# Side-chain substitutions in a minibinder against an archaeal zinc-binding protein

The target is a zinc-binding protein from Archaea.

Target sequence: MVRNVNENSQKENEKEILLVSCSGASNTGTLSDCVVRELVNENPKKYKLLCLPALALGRKNAMESLKNASHIIVLDGCAMKCATQILQEKGRSPDVSIELAKDCGIKKNMIPTCEKEDVKKIKELVKRATENW

Starting minibinder sequence: DFSTPFINLANEIKRVASTVRSSSGDSAISKIVDRLIRRAIKILKKAAAQNQQQQGGDAEAQLVLFRIKLRNILNKLQRILRRLRRRRRRQ

Co-folded model of the target and the binder:
């Protein structure tokens, strides 16, 4: 017997998937930003972008979004994992944390570009991670 | 190569999990470790099955995702261990 996630009065908040990017200055930081924004634009009913600076400042709406989200995916550009650390400092660990340089084999550089092929591959990883959510 | 990254992650997960268990007698921590290990085993089985199929890009993306999920499990275990070590230093 398979039952989906609870579909009661909680489904609006618990169906939201928060996408969080480090949005750093490197190519991989830029990729993290490009990917999450494209996903939200393509499916705004499924994906919501978390404002990381607002969360870091402890703003109420960001904290509530973090607390109420059913799932959180974080894309960090490199091993510093700044976005993951901020989430953890605010009391929540991501359901999936992707470190683009290491996990996707993208050599880090300081050129802030979004290579189309890289964006496509990383979007596929995120979609696959959320497939049964 | 499929085998090496997954074997390395499995060995690291096993080693860190053992260290967490030996560093704490807390039953709540033991339950979390057991759950993480069961999850890692399920992922390894799925990855092995996926690797035996003759499929192109979808299979490669799925194997990358399985590797990410295993590394995330390792990171969770390492975070637990760091918290246990901080408590010991404060004592």
């Amino acid at each position: 017997m398979v039952r989906n996630v609870n579909e009661n009065s909680q489904k609006e908040n618990e169906k939201e998937i928060l996408l969080v990017s480090c949005s750093g200055a490197s190519n991989t930081g830029t990729l993290s930003d490009c990917v999450v924004r494209e996903l939200v634009n393509e499916n705004p009913k499924k994906y919501k972008l978390l404002c990381l600076p607002a969360l870091a400042l402890g703003r109420k709406n960001a904290m509530e979004s973090l607390k109420n989200a059913s799932h959180i995916i974080v894309l960090d550009g490199c091993a510093m994992k700044c976005a993951t650390q901020i989430l953890q400092e605010k009391g929540r660990s991501p359901d999936v944390s992707i470190e683009l340089a290491k996990d996707c084999g993208i050599k880090k550089n300081m050129i802030p570009t979004c290579e189309k092929e890289d964006v496509k591959k990383i979007k596929e990883l995120v979609k696959r991670a959320t497939e049964n959510w | 190569d499929f085998s090496t990254p997954f074997i390395n992650l499995a060995n690291e997960i096993k080693r860190v999990a053992s260290t967490v268990r030996s560093s704490s007698g807390d039953s709540a921590i033991s339950k979390i470790v057991d759950r993480l290990i069961r999850r890692a085993i399920k992922i390894l089985k799925k990855a092995a099955a996926q690797n035996q199929q003759q499929q192109g890009g979808d299979a490669e993306a799925q194997l990358v995702l399985f590797r990410i999920k295993l590394r995330n499990i390792l990171n969770k275990l390492q975070r637990i261990l760091r918290r246990l070590r901080r408590r010991r230093r404060r004592q």

All structures and outcomes described here are computed predictions, plausible but unverified by experiment.

## 1. S18A+T19A

The first mutant removes the hydroxyls of S18 and T19 in binder helix 1, neither of which keeps contact with the target. I would call S18A+T19A a heavy loser for predicted binding relative to the starting design, which remains the baseline. The mutant cannot be placed reliably on the target, a result the contacts do not explain.

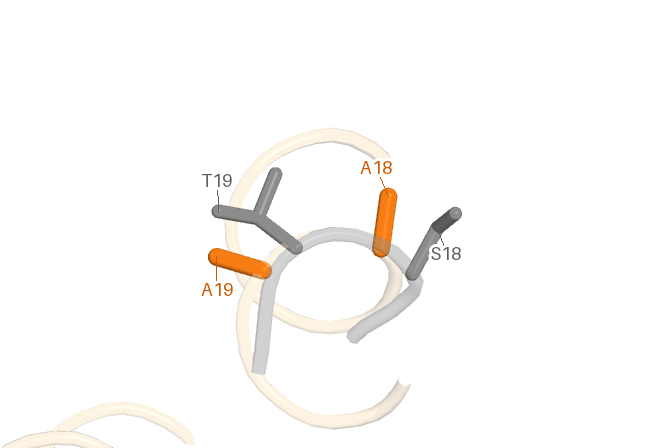
S18A+T19A, with no target residue near enough to draw; close-ups show old side chains in gray, new ones in orange and target residues in blue. Throughout, dashed lines are the polar contacts of just the one model drawn; the text follows the consensus of the predictions, so the two can differ.

## 2. R39K+V64Q

R39, in binder helix 2, has no persistent target partner, while V64, in helix 3, rests against target L125. Our calculations indicate that R39K+V64Q favors complex formation, and it becomes the baseline.

Q64 still meets L125 and adds a hydrogen bond to the backbone of target D103, whereas K39 forms no lasting contact. Binder R71 exchanges one like-charged target neighbor, K81, for another, K102, and loses its hydrogen bond to the target S97 backbone. Glutamine's longer reach and polar tip may explain the gain, although neither substitution is tested alone.

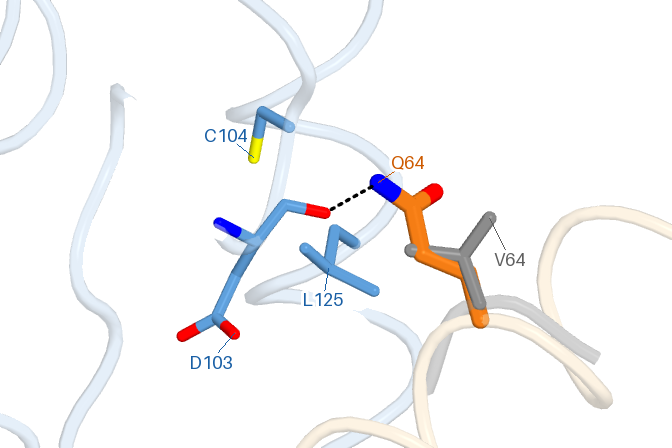
V64Q beside target D103, C104 and L125.

## 3. Q62D+I68H

In binder helix 3, Q62 lies against target R128 and hydrogen-bonds to it, while I68 sits among target I98, D103 and L125. The Q62D+I68H change seems to hurt predicted binding severely and is discarded.

No dependable bound arrangement emerges. A polar imidazole may suit the largely hydrophobic surroundings of I68 poorly, though shortening residue 62 could also matter.

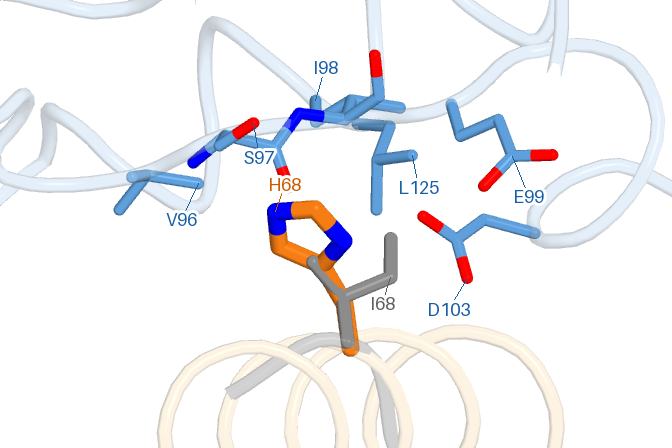
I68H overlaid on the baseline pose, near target I98, D103 and L125.

## 4. A61G+I68Y

This mutant removes the helix 3 methyl group of A61, which touches target R128, and replaces I68, next to target I98 and L125, with tyrosine. Per the model, A61G+I68Y probably lowers affinity greatly, so the baseline stands.

The complex is too uncertain for contacts to be assigned. Tyrosine may be too bulky for the site, and glycine may destabilize the helix.

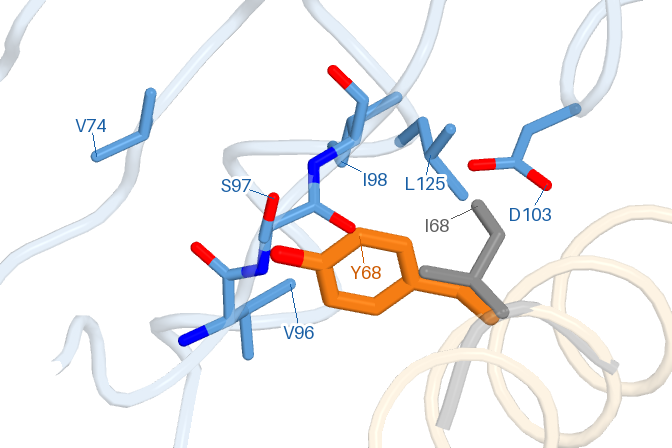
I68Y overlaid on the baseline pose, near target V74, I98 and L125.

## 5. I68K+R79N

Here the binder's hydrophobic I68 becomes charged, and R79, which leans on target Q88 farther along helix 3, is shortened. In the I68K+R79N mutant, predicted recognition of the target is far poorer, and the pair is dropped.

No credible binding geometry is found. Burying lysine beside target I98 and L125 would probably be costly. Histidine, tyrosine and lysine together suggest a preference for an aliphatic residue 68, although each comes with a second substitution.

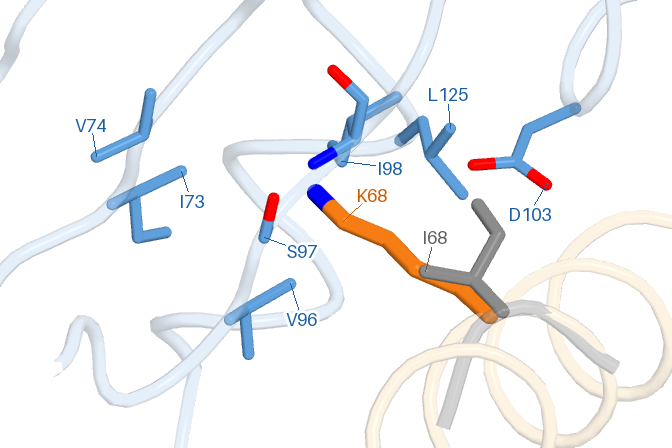
I68K overlaid on the baseline pose, near target I73, I98, D103 and L125.

## 6. L65I+R79T

L65, in binder helix 3, lies across L125, R128 and A129 of a target helix, and binder R79 meets target Q88. Binding of L65I+R79T is computed to be much weaker than that of the baseline, which is retained.

The model gives no trustworthy placement. Both new residues branch at the β-carbon, which could alter their fit and make the helix less favorable.

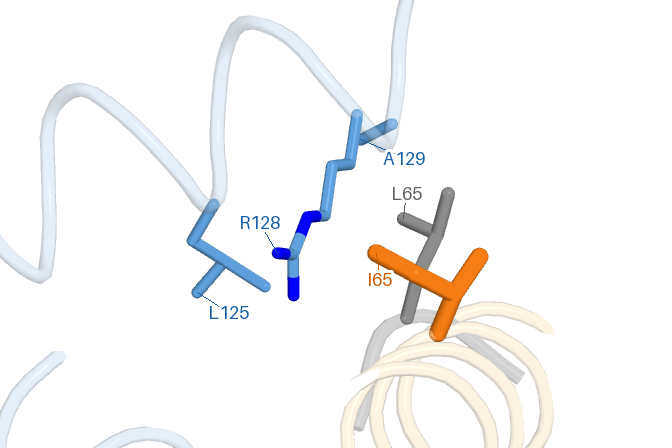
L65I with target L125, R128 and A129.

## 7. A61L+L65R

Binder A61 and L65, a helical turn apart, both touch target R128, and both are enlarged here. I would call A61L+L65R a loser by a wide margin for predicted binding, and it is not carried forward.

Without a reliable complex, the cause is conjectural. Arginine would bring positive charge close to target R128 while replacing a hydrophobic contact, and leucine's contribution cannot be separated.

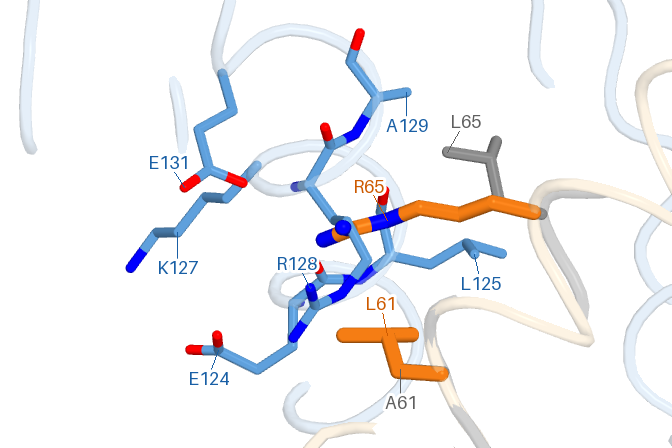
A61L+L65R overlaid on the baseline pose, near target E124, L125, R128 and A129.

## 8. L65I+N72A

L65I, facing target L125, R128 and A129, is now paired with truncation of N72, a helix 3 residue that contacts target S97 and hydrogen-bonds to its backbone. Our calculations indicate that L65I+N72A strongly disfavors complex formation, leaving the baseline unchanged.

The binder's position is unresolved. Alanine lacks the amide needed to bond to the target strand, but L65I is also suspect, since it appears in mutant 6 as well.

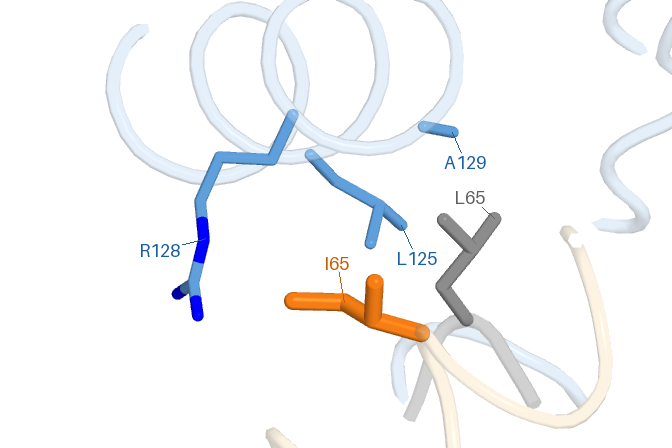
L65I facing target L125, R128 and A129.

## 9. A61S+L65F

Binder A61, beside target R128, gains a hydroxyl, while L65, against the same target helix, becomes aromatic. The A61S+L65F change seems to do great harm to modelled binding and is set aside.

No convincing complex results. Isoleucine, arginine and phenylalanine all accompany large losses at position 65, suggesting that leucine's shape matters beyond its hydrophobicity, though none is tested singly.

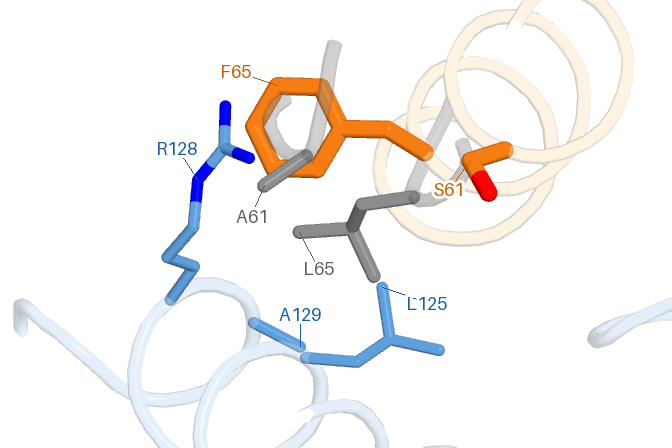
A61S+L65F with target L125, R128 and A129.

## 10. K69I+N75E

Both sites lie in binder helix 3, where K69 has no consistent target contact and N75 only grazes target K81. Per the model, K69I+N75E probably boosts affinity, and both substitutions enter the baseline.

E75 forms a salt bridge with K81, while I69 remains unengaged and binder R71 loses its salt bridge to target E99. Pairing a carboxylate with the target's loop lysine is the likeliest benefit, although an indirect effect of K69I is possible.

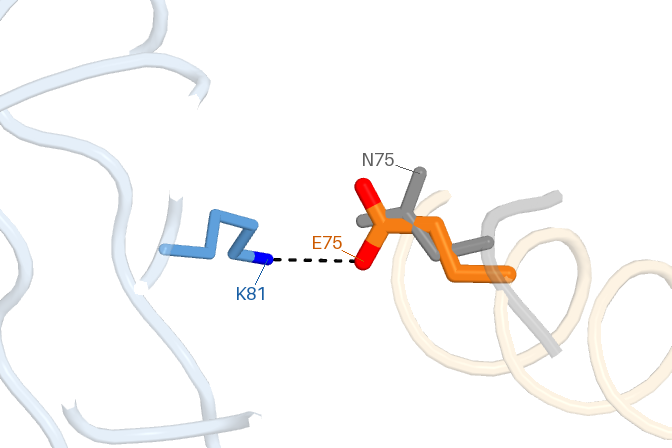
N75E with target K81.

## 11. Q64R+R71E

Binder Q64 hydrogen-bonds to the backbone of target D103. R71, also in helix 3, forms a salt bridge with that aspartate and lies against target K102 despite their like charges. In the Q64R+R71E mutant, predicted recognition is much poorer, and the baseline is kept.

The binder adopts a different pose, with R64 touching target A129 and bonding to its backbone, and E71 pairing with target R128. Charge reversal at 71 may turn attraction to D103 into repulsion and so encourage the move.

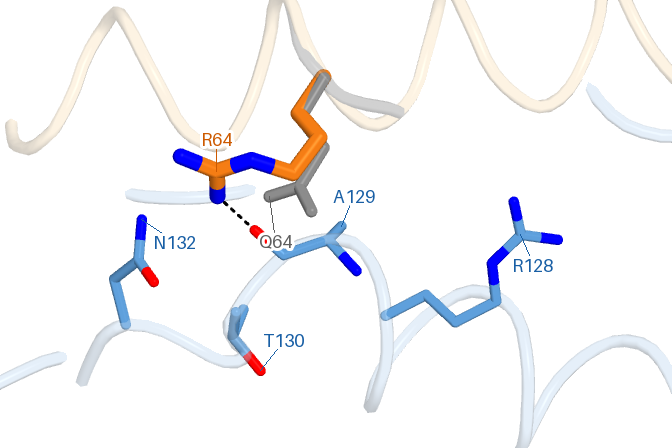
Q64R near target R128, A129, T130 and N132, with the baseline binder overlaid on the new pose.

## 12. A61M+Q62N

Binder A61 and Q62 both rest against target R128, and Q62 also hydrogen-bonds to it. Binding of A61M+Q62N is predicted to be stronger than that of the baseline, which it replaces.

M61 extends across target E124, L125 and R128. N62 preserves the hydrogen bond with less packing, and binder I68 loses contact with L125. Flexible methionine plausibly covers more of the target helix than alanine can. Glycine, leucine and serine at 61 each accompany a substitution at 65 or 68, so they offer no clean comparison.

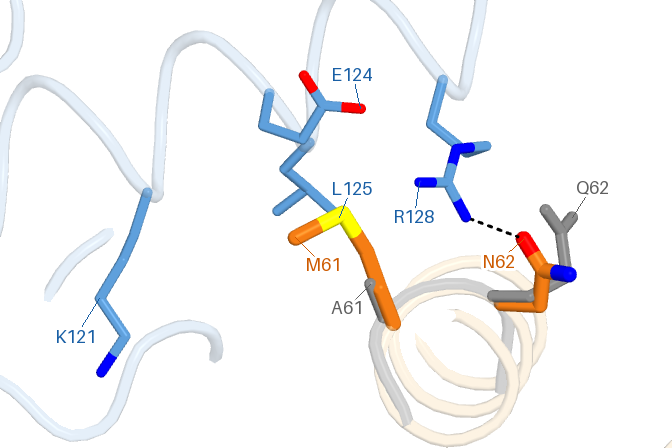
A61M+Q62N with target K121, E124, L125 and R128.

## 13. K39A+R71L

Binder K39 only brushes target D95. In the current baseline, binder R71 pairs with target D103, bonds to the S97 backbone and touches K102, with target K81 also close. I would call K39A+R71L a major loser for predicted binding, and it is rejected.

The model settles on no clear pose. Leucine would relieve repulsion from the target lysines, but the lost polar contacts may matter more. Together with R71E, this points to the D103 salt bridge, without excluding a role for K39A.

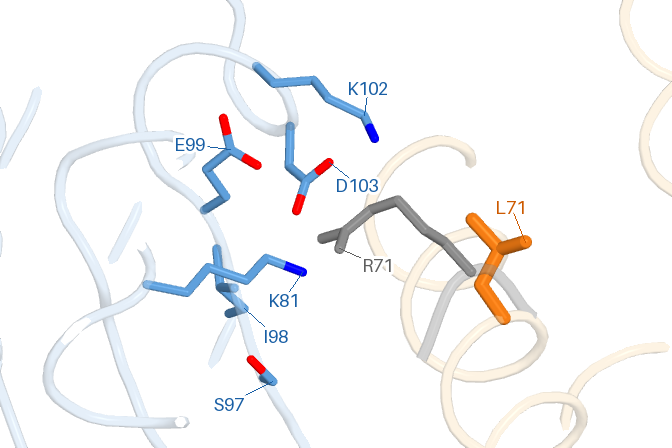
R71L among target K81, S97, E99, K102 and D103.

## 14. K76D+R79Y

In binder helix 3, K76 hydrogen-bonds to the backbone of target P94, while R79 touches target Q88 and now forms a salt bridge with E89. Our calculations indicate that K76D+R79Y favors complex formation, and it is adopted as the baseline.

D76 hydrogen-bonds to target Q88 and S93. Y79 lies against Q88 and bonds to its backbone and to E89, while binder R71 loses its bond to target S97. The ring's broad surface and the new polar network may together outweigh the lost interactions.

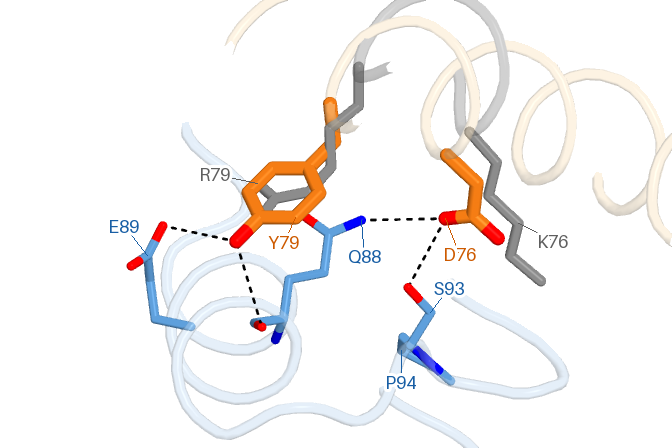
K76D+R79Y with target Q88, E89, S93 and P94.

## 15. N72M+Y79I

Nonpolar residues replace binder N72, which bonds to the target S97 backbone, and Y79, which engages target Q88 and E89. The N72M+Y79I change seems to hurt predicted binding badly, so neither substitution is kept.

M72 touches target V96 and S97 without the hydrogen bond, I79 has no lasting partner, and binder D76 loses its bond to target S93. Hydrophobic contact alone appears a poor replacement for hydrogen bonding in this region.

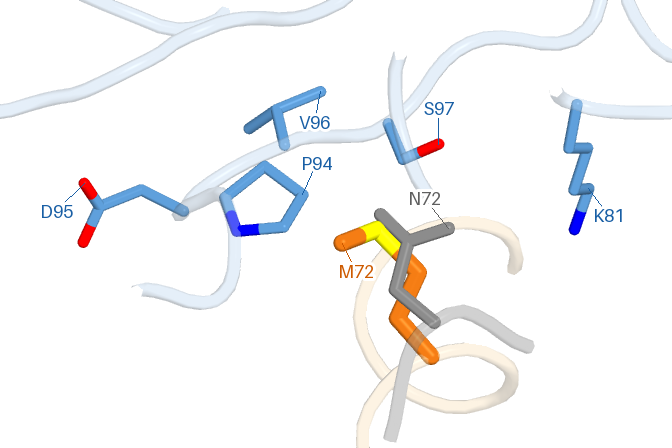
N72M near target P94, D95, V96 and S97.

## 16. K31R+Q53R

K31 and Q53 belong to binder helix 2, and neither makes sustained contact with the target. Per the model, K31R+Q53R probably leaves affinity about the same, and the baseline is not replaced. Neither arginine engages the target, which may explain why they are tolerated.

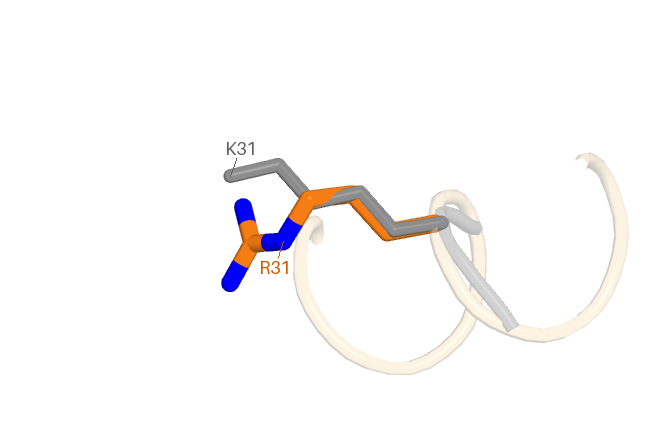
K31R, with no target residue near enough to draw.

## 17. D58R+Q64Y

D58, in binder helix 3, holds target R128 through a salt bridge and a backbone hydrogen bond. Binder Q64 bonds to the target D103 backbone and touches L125. In the D58R+Q64Y mutant, predicted recognition is far poorer, and the baseline stands.

R58 keeps the backbone bond and pairs with target E131, but now lies against the like-charged R128. Y64 touches D103 and retains the backbone bond while losing L125, and binder Y79 loses its bond to target E89. Repulsion at R128 and these lost contacts could each contribute.

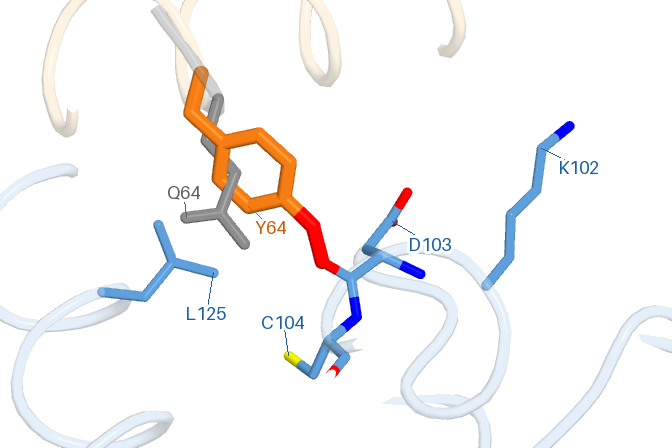
Q64Y with target K102, D103, C104 and L125.

## The resulting design and the target's preferences

The best design is mutant 14, which carries R39K+A61M+Q62N+V64Q+K69I+N75E+K76D+R79Y. It is predicted to bind far better than the starting design, and its interface is modelled with confidence.

Final sequence: DFSTPFINLANEIKRVASTVRSSSGDSAISKIVDRLIRKAIKILKKAAAQNQQQQGGDAEMNLQLFRIILRNILEDLQYILRRLRRRRRRQ

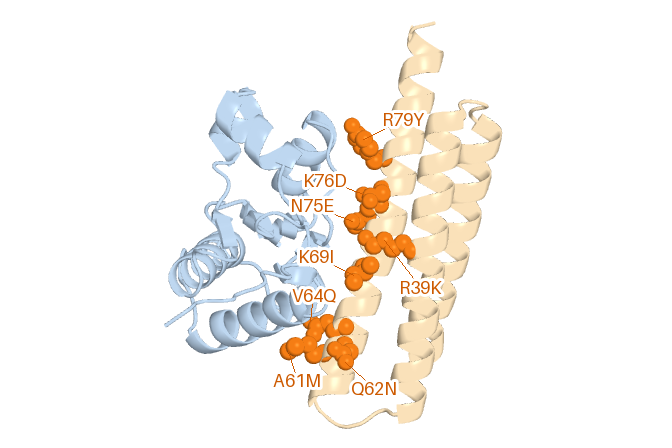
The final complex, with the target in pale blue, the binder in pale orange and side chains that differ from the start as orange spheres.

The predictions favor an interface carried by binder helix 3, with a hydrophobic center and polar contacts around it. Because substitutions come in pairs, individual preferences remain inferences. At the center, flexible M61 and aliphatic L65 cover the target helix around L125 and R128, while binder I68 meets target I98 and D103.

Around this center, the favored binder has an acid at 58 and an amide at 62 for target R128, amides at 64 and 72 for the backbones of target D103 and S97, and arginine at 71 for the D103 carboxylate. Farther along, it offers an acid at 75 for target K81, aspartate at 76 for target Q88 and S93, and tyrosine at 79 for target Q88 and E89.

The predictions argue against reshaping or charging binder L65 and I68, reversing the charge at 58 or 71, and making 71, 72 or 79 nonpolar. Positions away from the interface also need care: arginines at 31 and 53 appear harmless, but paired alanines at 18 and 19 are strongly disfavored.